The target is a Zn-ribbon domain-containing OB-fold protein from Alphaproteobacteria: MKHQVSLEYSLAKGWLAPWIEGLRQGKAIASHCKTCGGAQFPPLRLCPDCRTPSDGWVTLSGRAAIQWRTTGADGDFAVAKFEGAHGATVLRSAHLPPDAAHGRLRACPEGPPILQLEPEPDL

The starting design is a 92-residue minibinder: GKFEPMEEEWIFTAKDSKGNKLEFEIDFELDEDGELDVDADVYRVDDKGKKKLLPFSESYHFELPDDDEEAIIDFMELFGAHIVFNYLIQNQ

The predicted pose of the binder on its target:
Amino acid sequence: MKHQVSLEYSLAKGWLAPWIEGLRQGKAIASHCKTCGGAQFPPLRLCPDCRTPSDGWVTLSGRAAIQWRTTGADGDFAVAKFEGAHGATVLRSAHLPPDAAHGRLRACPEGPPILQLEPEPDL
Amino acid sequence: GKFEPMEEEWIFTAKDSKGNKLEFEIDFELDEDGELDVDADVYRVDDKGKKKLLPFSESYHFELPDDDEEAIIDFMELFGAHIVFNYLIQNQ
């Protein structure tokens, strides 16, 4: 069966730079949809629901609820929803305990930016 | 447990930092043992719709936790988008 998805997405002139800098510091930077009032993480230039342009950036808490997990030869991944984000996304989960219900965005200070989770610190 | 086998093709369209139109063809194959294979290729699409395969090829193998068809289809879309975002970030 075939599925088609259009990501209304442009990298021109470093539009993603705030998000990439956030990933390096472990900050969950999201795009803001002025029509829905929601946030998208990863960011999108157009809101997928109402198709209005994003009008800025918001910083989310960085905490995410883990909804589903996979394992495999190419690494472990989780479907997780960040607090304040409109929808879920996929992140690497190799550093999470198998029974973790939550995680946090893990900083990626060097190398290619990647989306990854780490355990919540003890409180 | 046992899974219902699936063969799903996801086509994502996006633009790169130079304004080139891109088409990602991502094939998901699930067997009855819950083993999911993912194969992704990306094409540059010209103004006439003609596709040129780019030097990008990624494959993944997963073991799925349960046979929830809705969750599996949702994962395919989200993982496909994950592949697209990673490509666009790495090729700025």

The binder's first strand pairs with the target's N-terminal strand, and its fifth runs along target Thr71 to Asp74. Its helix covers a largely hydrophobic target surface that includes Trp19, Trp68, Phe77 and Val90. The structures are predictions, and every binding outcome is computed from their interfaces rather than measured.

## Trial 1

Binder Ile89, which rests on target Trp19, Ile20 and Pro113, goes to Val, and Gln90, grazing target Pro112 and Pro113, goes to Arg. The pair is predicted to be tolerated, without gain, so the running best stays. Val89 keeps only the proline contact and Arg90 remains peripheral, suggesting some slack at this end of the helix.

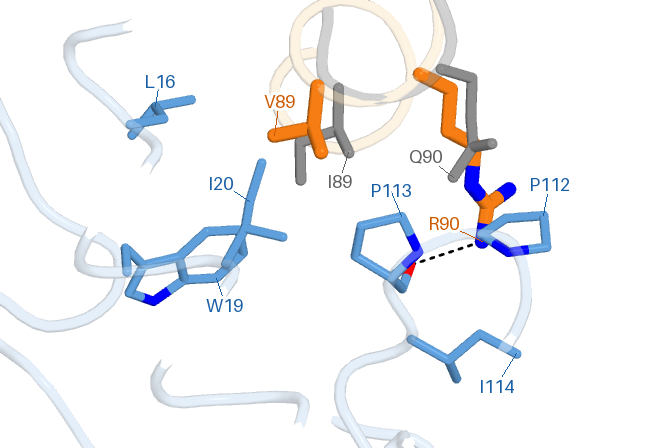
Ile89 to Val and Gln90 to Arg near target Trp19, Ile20 and Pro113, with old side chains gray, new ones orange and target residues blue. Only one of the repeated predictions is pictured each time, with dashes for its possible hydrogen bonds; some don't hold up in repeat predictions, and the text doesn't count them.

## Trial 2

The edits are Pro65 to Gln and His82 to Tyr. The proline touches target Trp68 and Arg69; the histidine meets target Phe77, Val90 and Leu115 and hydrogen-bonds to the Val90 backbone. The result is computed to be favorable and becomes the running best. Gln65 makes no lasting contact, while Tyr82 keeps the packing and hydrogen-bonds to target Arg92. The longer reach of its hydroxyl may help, though neither edit is tested alone.

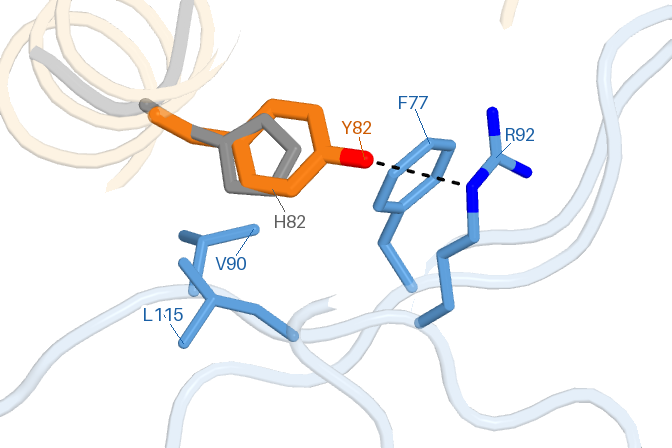
His82 to Tyr among target Phe77, Val90, Arg92 and Leu115.

## Trial 3

Binder Ile11, against target Gln4, goes to Ala, and helix residue Phe75, spanning target Trp68, Thr70 and Val90, goes to Leu. This is predicted to weaken binding greatly and is dropped. Ala11 retains the strand pairing but loses its packing, and Leu75 reaches only target Trp68. Both smaller side chains probably bury less surface.

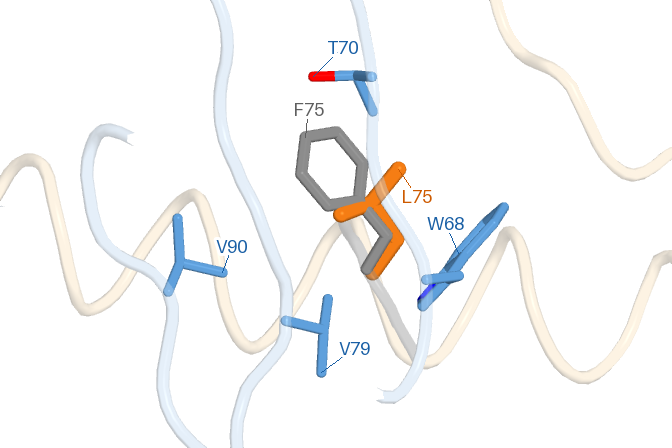
Phe75 to Leu beside target Trp68, Thr70, Val79 and Val90.

## Trial 4

Ile72 to Val and Ile89 to Met alter helix residues lying, respectively, on target Trp68 and on target Trp19 and Pro113. The combination is computed to be unfavorable and is not kept. Both new residues have the same partners, so the contacts do not explain the result.

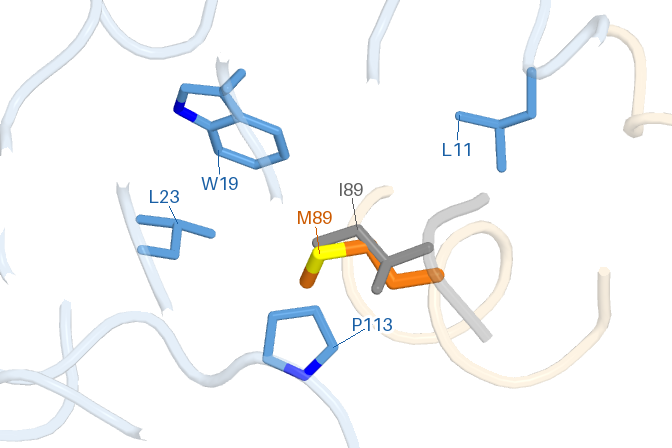
Ile89 to Met near target Trp19, Leu23 and Pro113.

## Trial 5

Binder Ala71, on target Trp68, goes to Lys, and the terminal Gln92, on target Ile20, goes to Asn. Predicted to be advantageous, both edits enter the running best. Asn92 keeps its partner, while Lys71 only brushes the tryptophan, from which binder Leu64 and Ile72 withdraw. Binder Phe75 gains target Val79 and binder Ile89 gains target Leu23, so the helix may be settling into a better position.

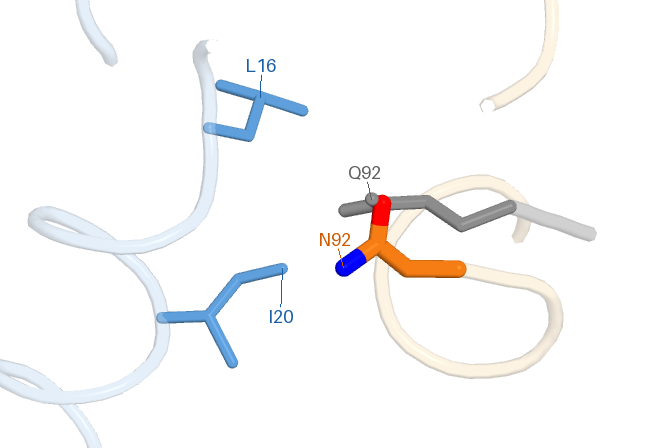
Gln92 to Asn beside target Leu16 and Ile20.

## Trial 6

Ser17 to Lys changes a loop residue skimming target Lys13, and Phe75 to Thr replaces the ring covering target Trp68, Thr70, Val79 and Val90. The pair is predicted to be severely damaging and is discarded. Lys17 picks up target Leu11, but Thr75 holds only target Trp68. A short, polar side chain seems ill suited to this broad patch.

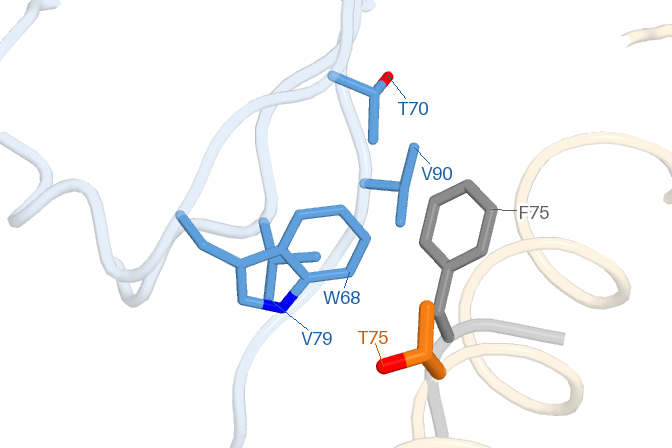
Phe75 to Thr with target Trp68, Thr70, Val79 and Val90.

## Trial 7

Next come Asp66 to Tyr, in the loop against target Trp68, and Tyr82 to Ile, at the contact with target Phe77, Val90, Arg92 and Leu115. The outcome is computed to be strongly unfavorable, and the running best stands. Both new residues merely graze the target. Isoleucine has neither the ring nor the hydroxyl, which plausibly accounts for part of the loss.

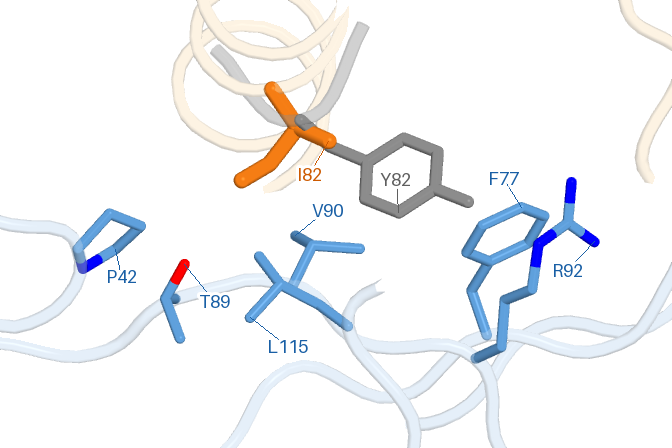
Tyr82 to Ile amid target Phe77, Val90, Arg92 and Leu115.

## Trial 8

In the binder's first strand, Glu9, backbone-paired with target His3, goes to Thr, and Phe12, on target Leu7, goes to Val. These edits are predicted to weaken binding and are left behind. Locally, Thr9 adds target Lys2 and Val12 adds target Tyr9, but the helix loses target Val79 and Leu23. The cost may therefore be indirect.

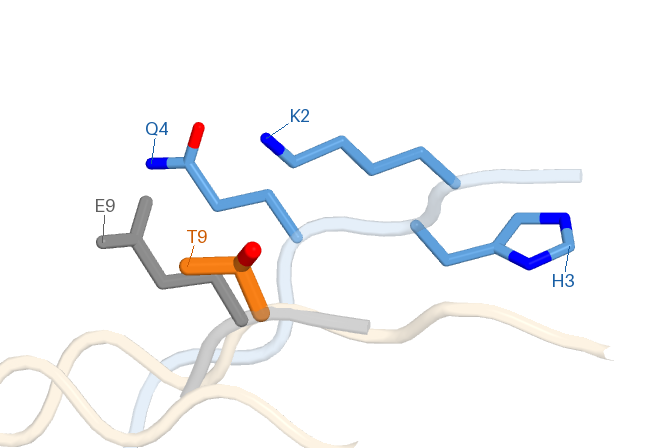
Glu9 to Thr alongside target Lys2, His3 and Gln4.

## Trial 9

Binder Asp66, touching target Trp68, goes to Leu, and helix residue Leu78, touching target Ala88, goes to Glu. Predicted to be highly damaging, the pair is rejected. No reliable bound arrangement emerges, so there are no new contacts to read. One possible cause is the cost of burying a carboxylate against a nonpolar surface.

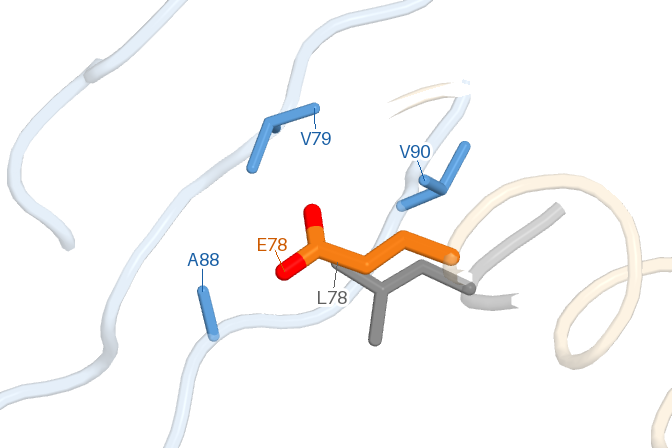
Leu78 to Glu with target Val79, Ala88 and Val90.

## Trial 10

The fifth strand takes His61 to Gln and Phe62 to Leu. The histidine makes backbone hydrogen bonds with target Ala73 and Asp74, and the phenylalanine lies on target Thr70 and Phe77. Together the edits are predicted to strengthen binding, and they are carried forward. Gln61 keeps those bonds and adds packing against the alanine, while Leu62 retains only target Phe77. Binder Lys15 now pairs with target Tyr9, and binder Leu64 and Leu78 regain target Trp68 and Val79, suggesting a better overall fit.

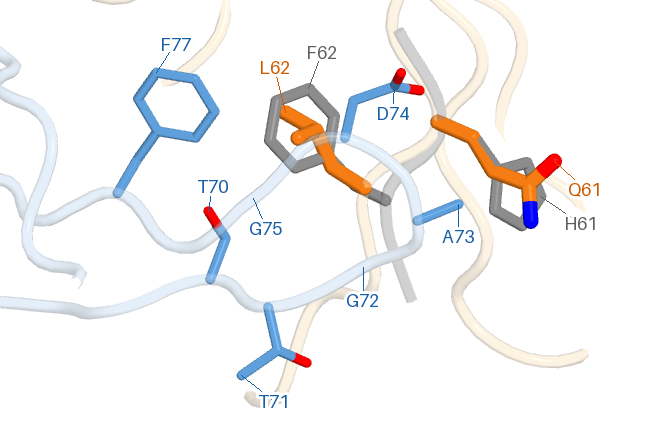
His61 to Gln and Phe62 to Leu near target Thr70, Ala73, Asp74 and Phe77.

## Trial 11

Binder Glu9, lying along target Met1 to His3, goes to Val, and Leu62, on target Phe77, returns to Phe. This is computed to be unfavorable and is set aside. Val9 loses the backbone bond to target Met1. Phe62 recovers target Thr70, but the pairing with target Tyr9 disappears, so fraying at both ends of the paired strands may be responsible.

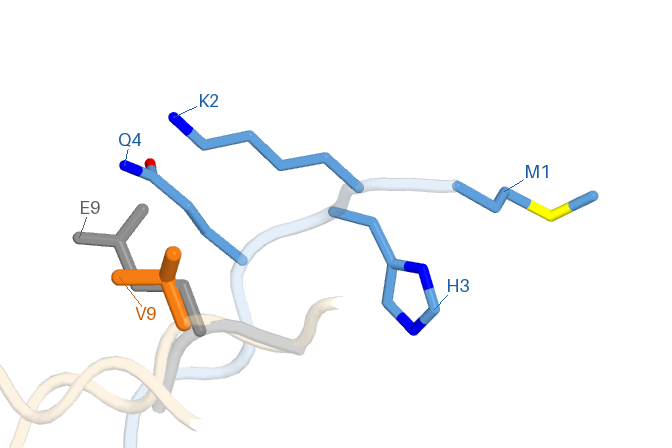
Glu9 to Val beside target Met1, Lys2, His3 and Gln4.

## Trial 12

Tyr60 to Lys replaces a ring on target Asp74 and Phe77, and Gln61 to Phe replaces a residue bonded to target Ala73 and Asp74. The edits are predicted to weaken binding, and neither is kept. Lys60 leaves target Phe77 and sits near target Arg92, while Phe61 loses target Ala73. Charge repulsion and lost pairing could both contribute.

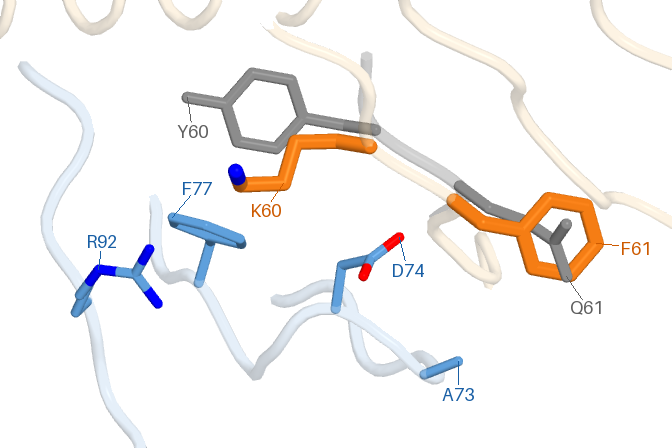
Tyr60 to Lys and Gln61 to Phe near target Ala73, Asp74, Phe77 and Arg92.

## Trial 13

Binder Trp10, over target His3 and Val5, goes to Tyr, and Phe75, on target Trp68, Thr70, Val79 and Val90, goes to Trp. The variant is computed to be very unfavorable and is dropped. Tyr10 loses target Val5 and Trp75 loses target Val90. Aromatic character alone may not suffice, since ring shape also governs fit.

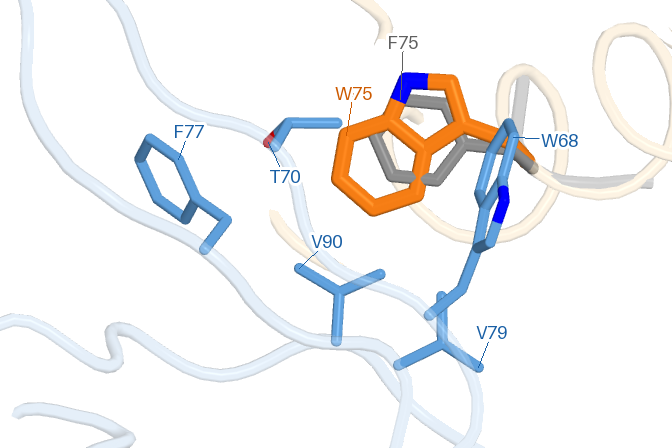
Phe75 to Trp among target Trp68, Thr70, Val79 and Val90.

## Trial 14

Trp10 to Phe, over target His3 and Val5, accompanies Glu63 to Ile, against target Thr71 and Gly72. The change is computed to be about neutral, leaving the running best in place. Both residues preserve their contacts, including the backbone bond to target Thr71, which probably explains the tolerance.

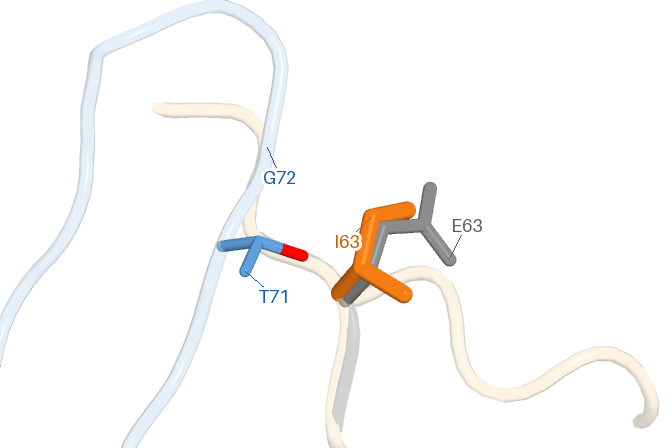
Glu63 to Ile beside target Thr71 and Gly72.

## Trial 15

Binder Ser17, at the fringe of target Leu11 to Lys13, goes to Ala, and Glu63, on target Thr71 and Gly72, goes to Arg. The pair is predicted to be tolerated but brings no gain and is not adopted. Ala17 stays marginal, and Arg63 loses packing but keeps its backbone bond. That bond seems to matter more here than charge.

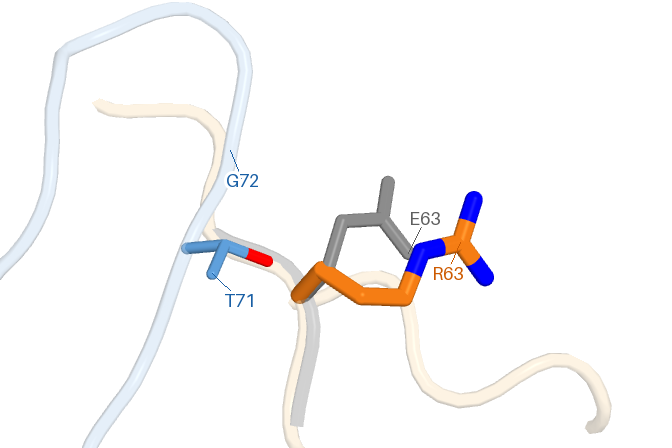
Glu63 to Arg beside target Thr71 and Gly72.

## Trial 16

Leu62 to Met alters the contact with target Phe77, and Phe75 to Ile the one with target Trp68, Thr70, Val79 and Val90. This is predicted to weaken binding sharply and is discarded. Met62 shifts to target Thr70, Ile75 touches only target Trp68, and the pairing with target Ala73 is lost. Reduced coverage by the helix is again a likely contributor.

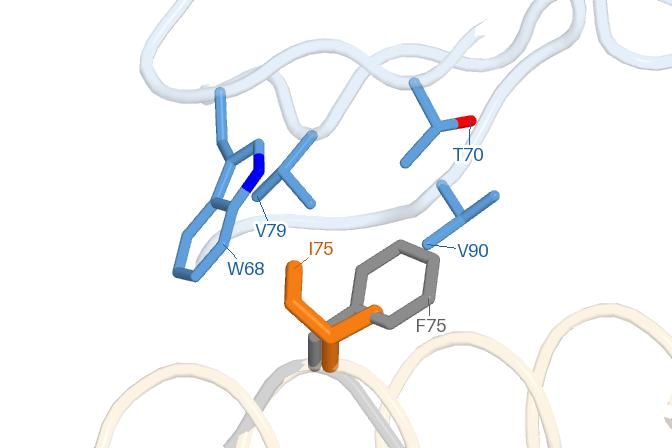
Phe75 to Ile with target Trp68, Thr70, Val79 and Val90.

## What the target wants

The overall best comes from trial 10 and is computed to be far more favorable than the start. It carries His61 to Gln, Phe62 to Leu, Pro65 to Gln, Ala71 to Lys, His82 to Tyr and Gln92 to Asn.

Its sequence is: GKFEPMEEEWIFTAKDSKGNKLEFEIDFELDEDGELDVDADVYRVDDKGKKKLLPFSESYQLELQDDDEEKIIDFMELFGAYIVFNYLIQNN

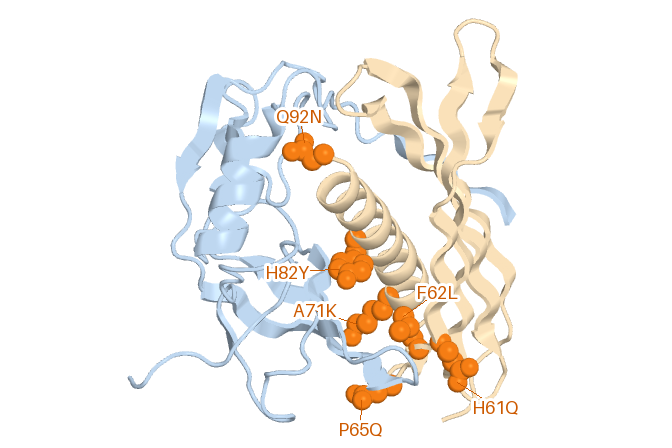
The final complex, with the target pale blue, the binder pale orange and side chains that differ from the start as orange spheres.

The predictions favor a binder that pairs its backbone with the target along positions 7 to 15 and 61 to 63, and lays a hydrophobic helix face across the site. On that helix they favor Phe75 bridging target Trp68, Thr70, Val79 and Val90, Tyr82 combining ring packing with a hydrogen bond to target Arg92, and nonpolar Leu78 and Ile89. In the fifth strand they prefer Tyr60, Gln61 and Leu62, while position 63 accepts varied side chains.

Because the edits come in pairs, individual blame remains an inference. The most consistent warning concerns binder Phe75, where every variant carrying Leu, Thr, Ile or Trp is predicted to bind far more weakly. The predictions also argue against an acid at binder position 78, a branched aliphatic residue at 82, and a positive charge at 60 beside target Arg92.